# A nanobody on the open sheet of an archaeal DUF4258 domain

The target is a DUF4258 domain-containing protein from Archaea, and the sequence used here may be only one domain of it. The binder is a nanobody, a single antibody domain that reaches its target mainly through three loops, CDR1, CDR2 and CDR3. Residues in both chains are numbered sequentially along the sequences shown.

Target sequence: MDILNKIKSAIIKGNINITDHADTRIVEWDISDDELYDSVLNGQVIEEYTDDKPFPSCLIYGMSNNKYIHSVWAYSEEQDIAVVITVYIPDKNKWIDYKIRK

Starting nanobody sequence: EVQLVESGGGTVQPGGSLRLSCEVSGTTFRIYEMGWDRQAPGKQRELVATIFLDGSTYYADSVKGRFAISRDKDKNTVYLEMNNLKPEDTAVYYCDVLTFDGAYLGTYYSWGQGTQVTVSS

This is the structural model for those sequences.
């Protein structure tokens, strides 16, 4: 099972840890928790960091309520928990359709 | 053990420019965000600029259009180009980085000692 499917499964189970930093970013960008989760559940991985320590992480793109959301997630297989590292609205000038690097 | 070393501060006249640099070392973890905060005497520390993992940027309203953040991913170095400086920009500028600490399933925020920027006529 790939990291996105593990993260989606964790979201459905409610096995989510939103870090204090990510919570701050969500407020700063005026994104709700539900908008974040929706963007991931209907989203796609655009970069994957599978060899990173301490856990694999990935950059996910998705839309919710006309917001183009990038979110960075780690997944702990040991604890079966998805961790939100940070969330932001990407600069459209750096991406084609917010998912292919220019 | 993350070490951040700021440089490039100094004294300039209003309308002047400075370029701050910050070299980051001592970590093998991915740096998810890099940025700059500032603190003027008697004021709370405030966010100035952030550069995200994909290179997207965020700026405080007070510096938007005047400051530019960038990074050199090969050297773990972040820069702040400051143009059209105003007396209100006088502060100690701190660079900061965000890493993930899997032992606590949380983020770890580190910052340096700061570099002084003084804008006076």
């Amino acid at each position: 099972m790939d990291i996105l499917n593990k993260i989606k499964s964790a979201i459905i189970k409610g096995n989510i840890n939103i870090t204090d930093h990510a919570d701050t970013r969500i407020v700063e960008w005026d994104i709700s928790d539900d908008e974040l989760y929706d963007s991931v559940l209907n989203g796609q991985v655009i970069e994957e960091y599978t060899d990173d320590k301490p856990f694999p992480s990935c950059l996910i793109y998705g839309m919710s309520n006309n917001k183009y959301i990038h979110s960075v997630w780690a997944y702990s297989e040991e604890q079966d928990i998805a961790v939100v590292i940070t969330v932001y609205i990407p600069d459209k000038n750096k991406w084609i359709d917010y998912k292919i690097r220019k | 053990e993350v070490q951040l070393v700021e440089s490039g501060g100094g004294t300039v006249q209003p309308g002047g420019s400075l370029r701050l640099s910050c070299e980051v070392s001592g970590t093998t973890f991915r740096i998810y965000e890099m940025g700059w905060d500032r603190q003027a005497p008697g004021k709370q520390r405030e966010l100035v600029a952030t550069i995200f993992l994909d290179g997207s940027t965020y700026y405080a309203d007070s510096v938007k259009g005047r400051f530019a953040i960038s990074r050199d991913k090969d050297k773990n170095t972040v820069y702040l180009e400051m143009n059209n400086l105003k007396p209100e920009d006088t502060a100690v500028y701190y660079c900061d980085v965000l890493t993930f600490d899997g032992a606590y399933l949380g983020t770890y925020y580190s910052w340096g000692q700061g570099t002084q920027v003084t804008v006076s006529s």

The structures are computed models, and every verdict of better or worse below comes from predicted interface scores, not from measured affinities. Whether any of these nanobodies binds in reality is unknown.

## The site and the starting interface

The site is a β-sheet face bordered by helix and loop residues. Its middle is largely nonpolar, with target Val72, Ala74, Ile81, Val83 and Ile85 beside Phe55 from a loop. Around this lie charged and polar groups: Arg25 and Glu28 on a helix, Asp52 and Lys53 in one loop, Asp91 in another, and Arg101 near the end of the chain.

In the starting model, CDR1 places Arg30 against target Asp52, Tyr32 over Ser57, Val72 and Ile85, and Glu33 against Arg25. CDR2 runs along target Trp29, Tyr88 and Asp91. CDR3 covers the nonpolar middle with Phe100 and Leu105.

## CDR2 beside Tyr88 and Asp91, and the edge of CDR3

The first variant carried Ser56→Pro. Ser56, in CDR2, packed against target Tyr88, Pro90 and Asp91, and its side chain hydrogen-bonded to the backbone of Asp91. The complex formed by the target and the binder bearing Ser56→Pro is likely much looser than with the parent sequence, which was kept. The model gave no reliable placement for the new side chain. Proline has no hydroxyl to replace serine's hydrogen bond, which probably contributes to the loss.

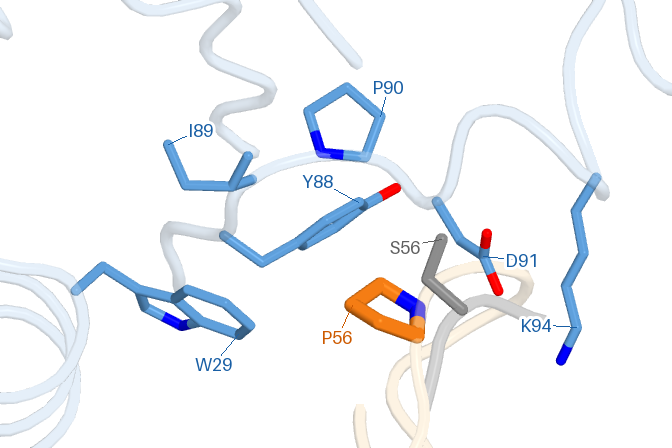
Ser56→Pro, with the old side chain in gray, the new one in orange, and target residues including Tyr88, Pro90 and Asp91 in blue. Each close-up shows one of several predicted models, with close polar atoms joined by dashes; only those that persist from model to model count as bonds in the text.

Next came Tyr58→Arg + Tyr109→Lys. Tyr58, in CDR2, packed on target Trp29, while Tyr109, in CDR3, made only slight contact with His21. Binding-wise, this variant is predicted to be improved, and it became the new parent sequence. Arg58 still packed on Trp29 and added contact with Glu28, including a side-chain hydrogen bond to that residue's backbone. Lys109 sat near target Arg25, a like charge that should not help by itself. The gain belongs to the pair, since neither substitution was tried alone here.

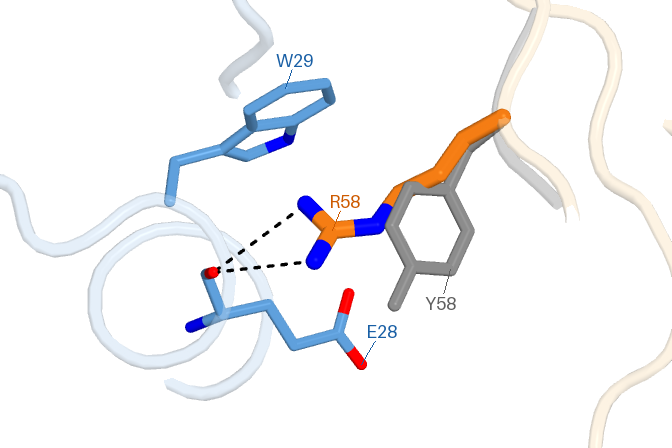
Tyr58→Arg beside target Glu28 and Trp29.

Leu53→Ile + Tyr108→Ile followed. Leu53, in CDR2, packed on target Tyr49 and Val72; Tyr108, in CDR3, had no steady contact with the target. Introduced into this binder, the pair is predicted to be a neutral change for binding, and the parent sequence stayed in place. Ile53 kept Tyr49 and exchanged Val72 for Tyr88, while Ile108 still touched nothing steadily. One nonpolar side chain replacing another of the same size may explain the small effect at position 53.

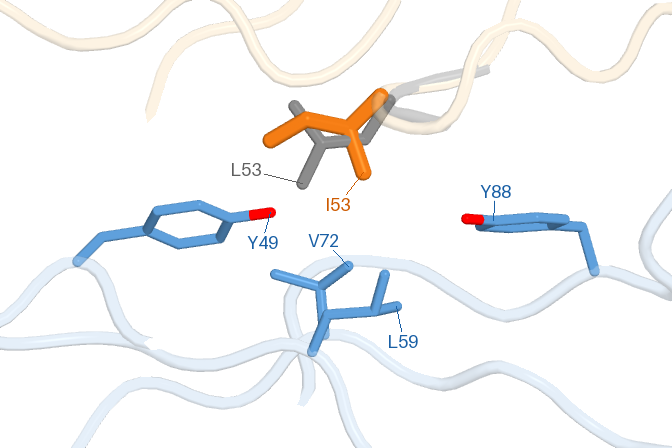
Leu53→Ile near target Tyr49, Val72 and Tyr88.

## CDR1 at Asp52, and CDR2 again

Arg30→Pro altered CDR1. Arg30 packed on target Tyr49 and Asp52 and formed a salt bridge with Asp52. Following this substitution, the target is predicted to be bound much worse than by the parent sequence, so the change was not carried forward. Pro30 touched only Asp52. The likely reason is the loss of the positive charge that had faced an acidic residue.

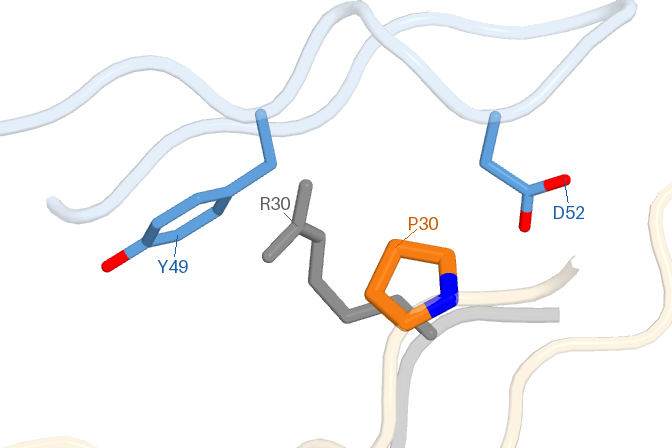
Arg30→Pro beside target Tyr49 and Asp52.

Leu53→Thr + Ser56→Ala changed two CDR2 positions. Leu53 packed on target Tyr49 and Val72; Ser56 packed on Tyr88, Pro90 and Asp91 and hydrogen-bonded to the backbone of Asp91. The complex formed with this variant is likely much looser than with the parent sequence, which remained unchanged. Thr53 lost both packing contacts, though its backbone now hydrogen-bonded to Arg101, and Ala56 kept only packing on Asp91. Reduced nonpolar contact and a missing hydroxyl both plausibly hurt, but the two effects cannot be separated.

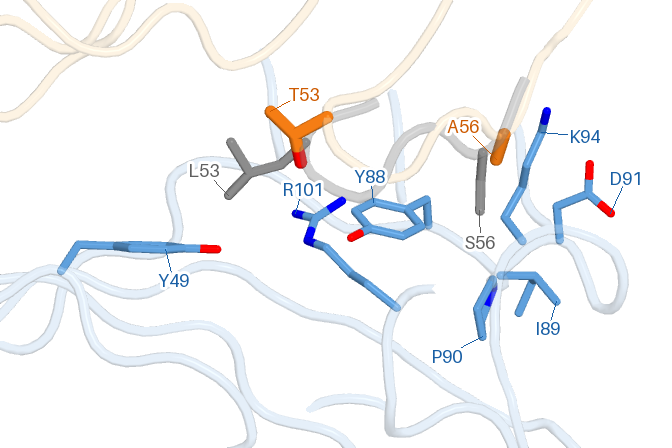
Leu53→Thr + Ser56→Ala, with target residues including Tyr49, Tyr88, Asp91 and Arg101.

Ser56→Arg put a long, charged side chain where the same small serine had packed on target Tyr88, Pro90 and Asp91 and hydrogen-bonded to the backbone of Asp91. Binding-wise, the variant is predicted to be strongly impaired, and the parent sequence was retained. Arg56 reached Trp29 and Asp91 and hydrogen-bonded to the backbone of Ile89 and Pro90. Nearby, though, Asp54 lost its hydrogen bonds to Tyr88. The larger side chain probably disturbed its neighbors more than its new contacts repaid.

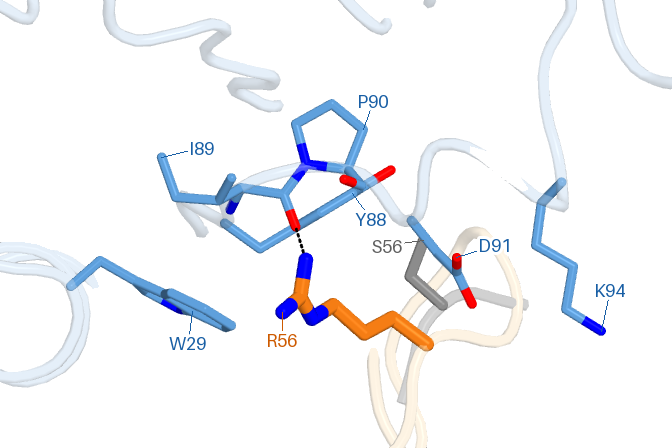
Ser56→Arg among target residues including Trp29, Ile89, Pro90 and Asp91.

Arg30→Ile + Thr107→His joined a CDR1 change to one in CDR3. Arg30 again packed on target Tyr49 and Asp52 with a salt bridge to Asp52, and Thr107 packed on Thr19 and Ile85. Introduced into this binder, the pair is predicted to be a severe setback for binding, and it was dropped. Ile30 still packed on both of its old partners but had no charge to offer Asp52. His107 gained a hydrogen bond to Thr19 and touched Asp20 and His21, while losing Ile85. The missing salt bridge is a likely contributor, although the histidine's share is unknown.

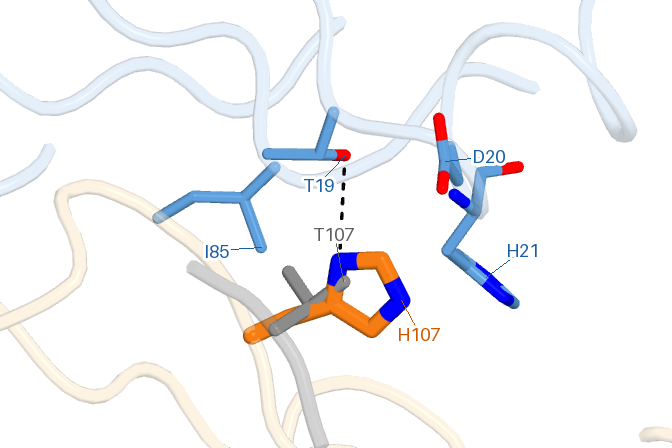
Thr107→His near target Thr19, Asp20, His21 and Ile85.

## The outer side of CDR3 and the aromatic of CDR1

Ala103→Asn + Tyr108→Ile altered two CDR3 residues, neither of which had steady contact with the target. Following these substitutions, the target is predicted to be bound about as well as by the parent sequence, which was kept. The new side chains also made no steady contact, which fits the lack of effect.

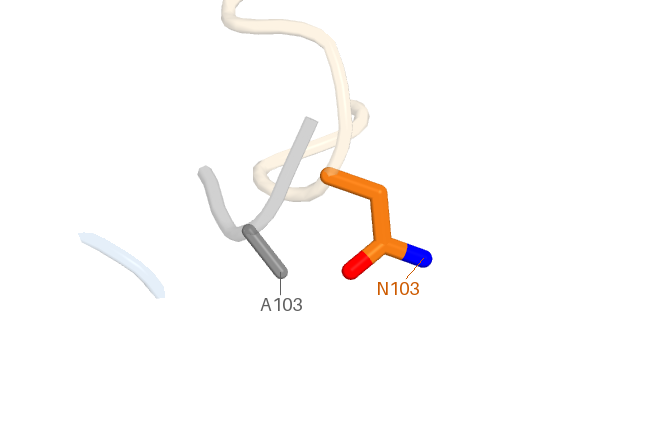
Ala103→Asn, with no target residue close enough to be drawn.

Tyr32→Asn returned to CDR1. Tyr32 hydrogen-bonded to target Ser57 and packed on Ser57, Val72 and Ile85. The complex formed by the target and this variant is likely much looser than with the parent sequence, which was not replaced. Asn32 only grazed Val72, Ile85 and Thr86, and the hydrogen bond to Ser57 was gone. A short polar side chain probably cannot replace a broad aromatic ring over this largely nonpolar patch.

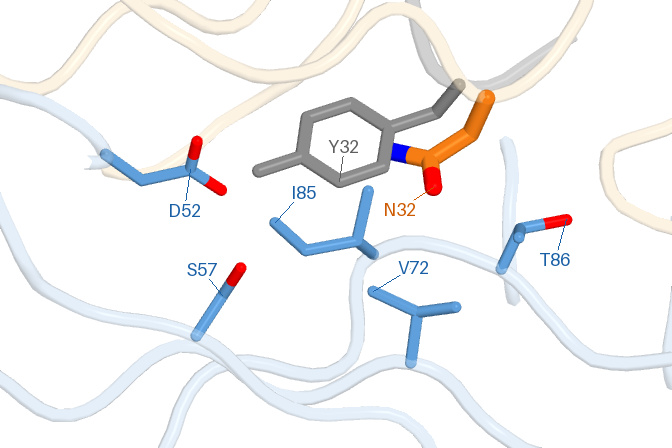
Tyr32→Asn near target residues including Ser57, Val72, Ile85 and Thr86.

Phe100→Gln altered CDR3. Phe100 packed on target Phe55, Ala74, Val83 and Ile85. Binding-wise, the variant is predicted to be improved, and Gln100 was carried forward in the new parent sequence. Gln100 packed on Lys53, Pro54 and Ile85, and its side chain hydrogen-bonded to the backbone of Phe55. Leu105, also in CDR3, gained contacts with Ser76 and Ile81. The new hydrogen bond may have more than offset the lost aromatic packing.

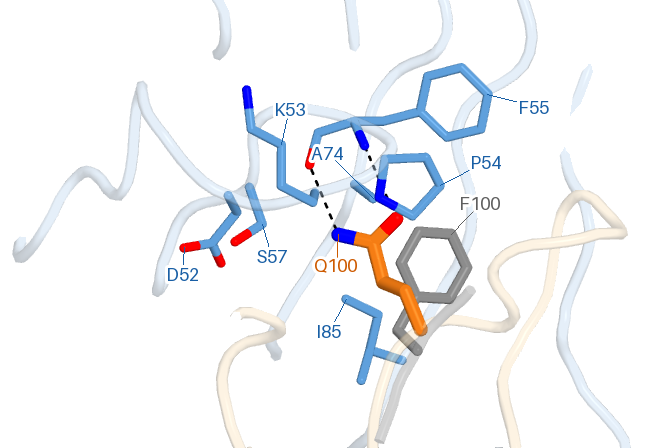
Phe100→Gln near target residues including Lys53, Pro54, Phe55 and Ile85.

Leu105→Ile was tested on that new parent. Leu105 packed on target Phe55, Ser76, Ile81 and Val83, while its backbone hydrogen-bonded to Asn17. Introduced into this binder, the substitution is predicted to be neutral for binding, so leucine stayed. Ile105 kept the backbone hydrogen bond and the packing on Phe55 and Ile81, and exchanged Ser76 and Val83 for Gln79. Its similar size and nonpolar character probably account for the small effect.

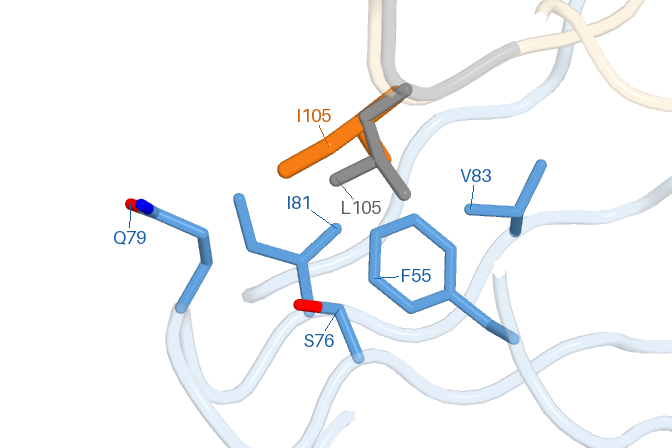
Leu105→Ile among target Phe55, Ser76, Gln79, Ile81 and Val83.

## CDR2 between Trp29 and Asp91, and the turns of CDR3

Asp54→Asn + Ser56→Lys changed two CDR2 side chains. Asp54 packed on target Tyr88 and Trp95, with a side-chain hydrogen bond to Trp95 and backbone hydrogen bonds to Tyr88 and Arg101. Ser56 packed on Pro90 and Asp91 and hydrogen-bonded to the backbone of Asp91. Following both substitutions, the target is predicted to be bound about as well as by the parent sequence, which was kept. Asn54 lost its contacts with Trp95 but touched His70 and Tyr88, and Lys56 formed a salt bridge with Asp91. That opposite-charge pairing may have balanced the losses, though the pair does not show what either substitution does alone.

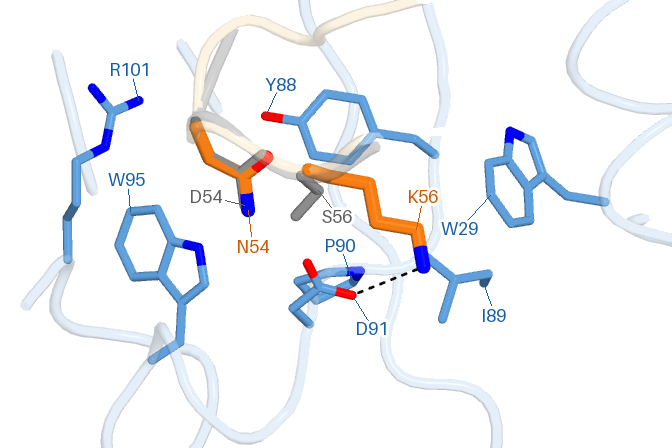
Asp54→Asn + Ser56→Lys near target residues including Trp29, Tyr88, Asp91 and Trp95.

Asp101→Thr altered a CDR3 residue that made only slight contact with target Pro54. The complex formed with this variant is likely looser than with the parent sequence, which remained in use. Thr101 touched Pro54 just as lightly. Some packing by Phe29, Tyr32 and Leu53 disappeared elsewhere, but the contacts do not show why a change at position 101 would cause this.

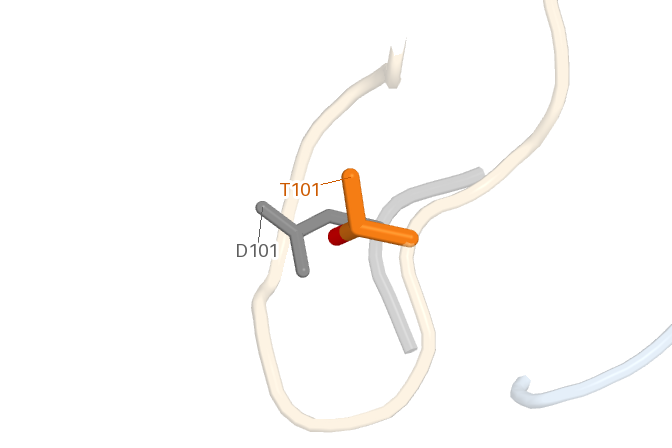
Asp101→Thr, with no target residue close enough to be drawn.

Leu53→Ile was then tried alone, now with Gln100 in the background. Leu53 packed on target Tyr49 and Val72. Binding-wise, the variant is predicted to be improved, and Ile53 joined the parent sequence. Ile53 itself kept only Tyr49. Elsewhere, the backbone of Thr57 regained a hydrogen bond to Asp91, and Leu105 touched Gln79. The contacts at position 53 do not explain the gain, and the earlier neutral result came in a different background with Tyr108→Ile alongside.

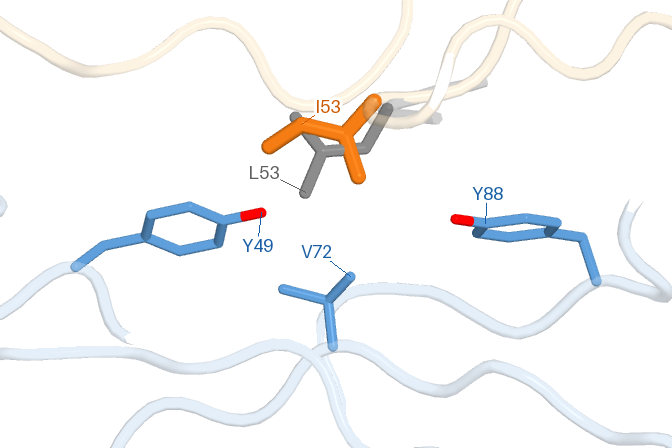
Leu53→Ile near target Tyr49, Val72 and Tyr88.

Arg58→Thr revisited a residue that packed on target Glu28 and Trp29 and hydrogen-bonded through its side chain to the backbone of Glu28. Introduced into this binder, the substitution is predicted to be neutral for binding, and arginine was kept. Thr58 still packed on Trp29 but lost Glu28. The Glu28 contacts therefore appear to add little here.

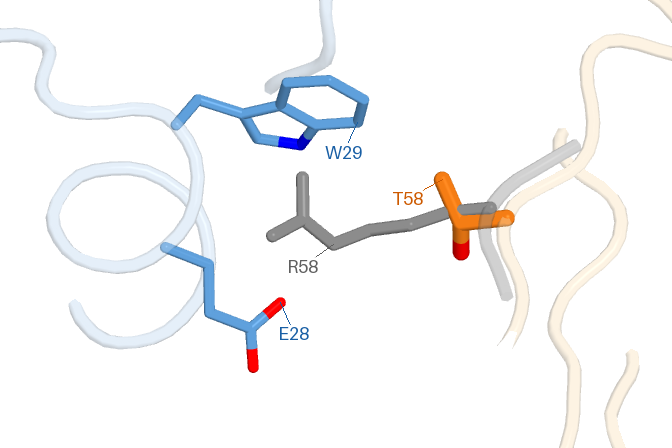
Arg58→Thr beside target Glu28 and Trp29.

Thr50→Phe altered a CDR2 residue that only brushed target Arg25. Following this substitution, the target is predicted to be bound worse than by the parent sequence, so threonine stayed. Phe50 made no more of Arg25 than threonine had, and Tyr32 lost its packing on Ser57. The added bulk may have disturbed the interface without earning a useful contact.

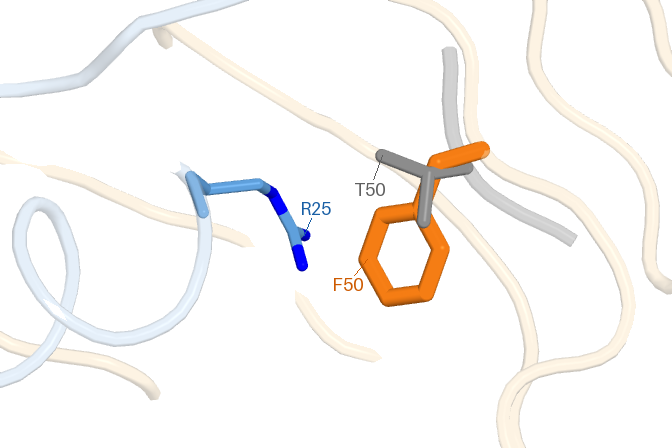
Thr50→Phe beside target Arg25.

Arg58→Tyr restored the starting residue at position 58 within the current parent. Arg58 packed on target Glu28 and Trp29 and hydrogen-bonded to the backbone of Glu28. The complex formed with this variant is likely no different in strength from that of the parent sequence, which was retained. Tyr58 packed on both target residues without the hydrogen bond. Its aromatic ring probably compensates by resting against Trp29.

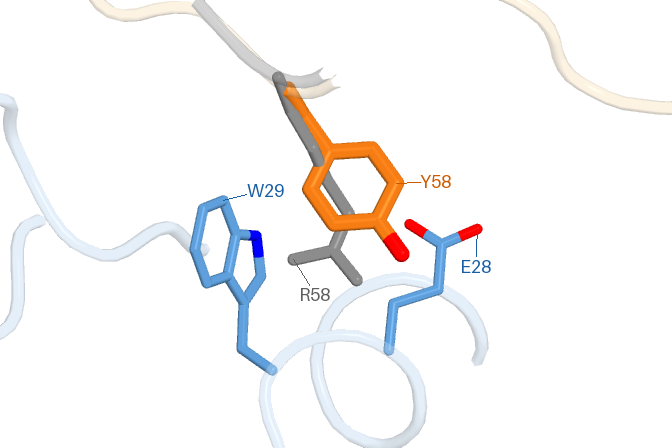
Arg58→Tyr beside target Glu28 and Trp29.

Gly106→Pro changed a CDR3 residue that lightly touched target Asn17, Thr19 and Val83. Binding-wise, the variant is predicted to be impaired, and glycine was kept. Pro106 packed more fully on Thr19 and Val83, yet neighboring Leu105 lost its backbone hydrogen bond to Asn17. Proline's rigidity probably suits this stretch of the loop poorly.

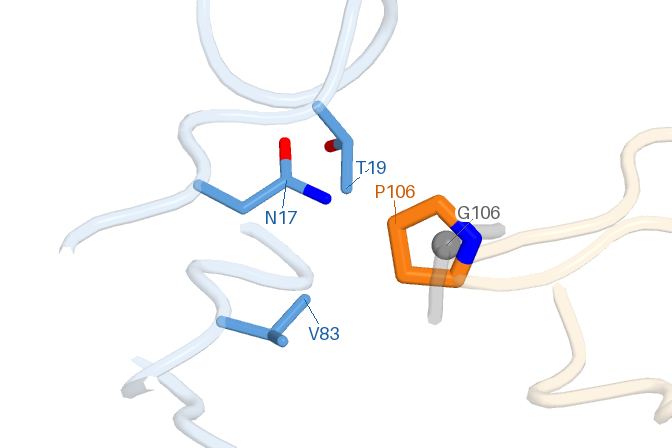
Gly106→Pro near target Asn17, Thr19 and Val83.

Arg58→Asn again removed the side chain that packed on target Glu28 and Trp29 and hydrogen-bonded to the backbone of Glu28. Introduced into this binder, it is predicted to be a neutral change for binding, and the parent sequence was left as it was. Asn58 packed only on Trp29, which may be the contact that matters most at this position.

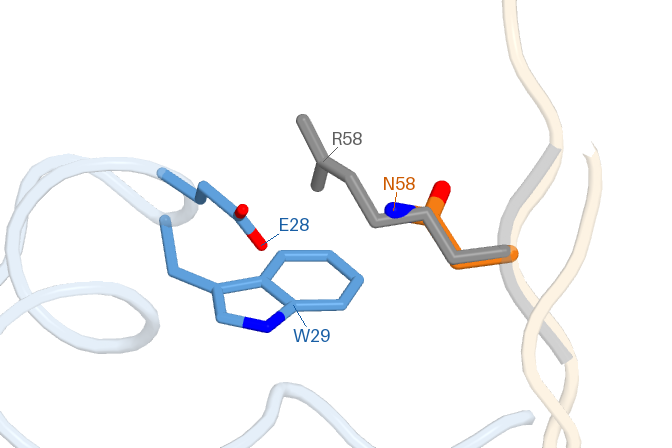
Arg58→Asn beside target Glu28 and Trp29.

## The complete interface

The best design overall carries Tyr58→Arg + Tyr109→Lys + Phe100→Gln + Leu53→Ile, and its predicted interface is far better than that of the starting nanobody.

Final nanobody sequence: EVQLVESGGGTVQPGGSLRLSCEVSGTTFRIYEMGWDRQAPGKQRELVATIFIDGSTRYADSVKGRFAISRDKDKNTVYLEMNNLKPEDTAVYYCDVLTQDGAYLGTYKSWGQGTQVTVSS

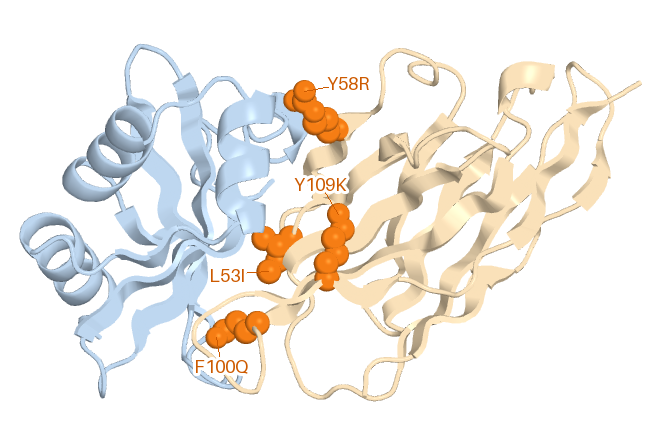
The whole final complex, with the target in pale blue, the binder in pale orange, and the side chains that differ from the start as orange spheres.

## What this target wants from a binder

The predictions favor a positive charge at position 30, facing target Asp52. Proline there was much worse, and isoleucine was too, though the latter came with a second change. At position 32 they favor a tyrosine, which can cover Val72 and Ile85 while hydrogen-bonding to Ser57; asparagine was a poor substitute.

Position 56 favors a small side chain that can hydrogen-bond beside Asp91. Proline and arginine were much worse, as was alanine when paired with threonine at 53. Lysine was tolerated, but only alongside Asp54→Asn, so it is not established as a safe choice alone.

Over the nonpolar middle of the sheet, position 105 accepts leucine or isoleucine. At its edge, position 100 favors glutamine over phenylalanine, so more aromatic surface is not always better. Position 53 favors a nonpolar side chain, with isoleucine ahead of leucine in the later background; threonine did badly, but only in a pair.

Position 58 is forgiving: arginine, tyrosine, threonine and asparagine all scored about alike in the later background, and all touched Trp29. The early gain from Tyr58→Arg + Tyr109→Lys therefore cannot be credited to arginine, and lysine 109 was never tested alone.

The predictions advise against proline at positions 30, 56 and 106, and against bulk at position 50. They also favor keeping Asp101, despite its slight contact with the target. Glu33 and Phe52 make extensive modelled contacts, with Glu33 paired to Arg25 and Phe52 packed against Trp29 and Tyr88, but neither was varied, so their importance remains an inference.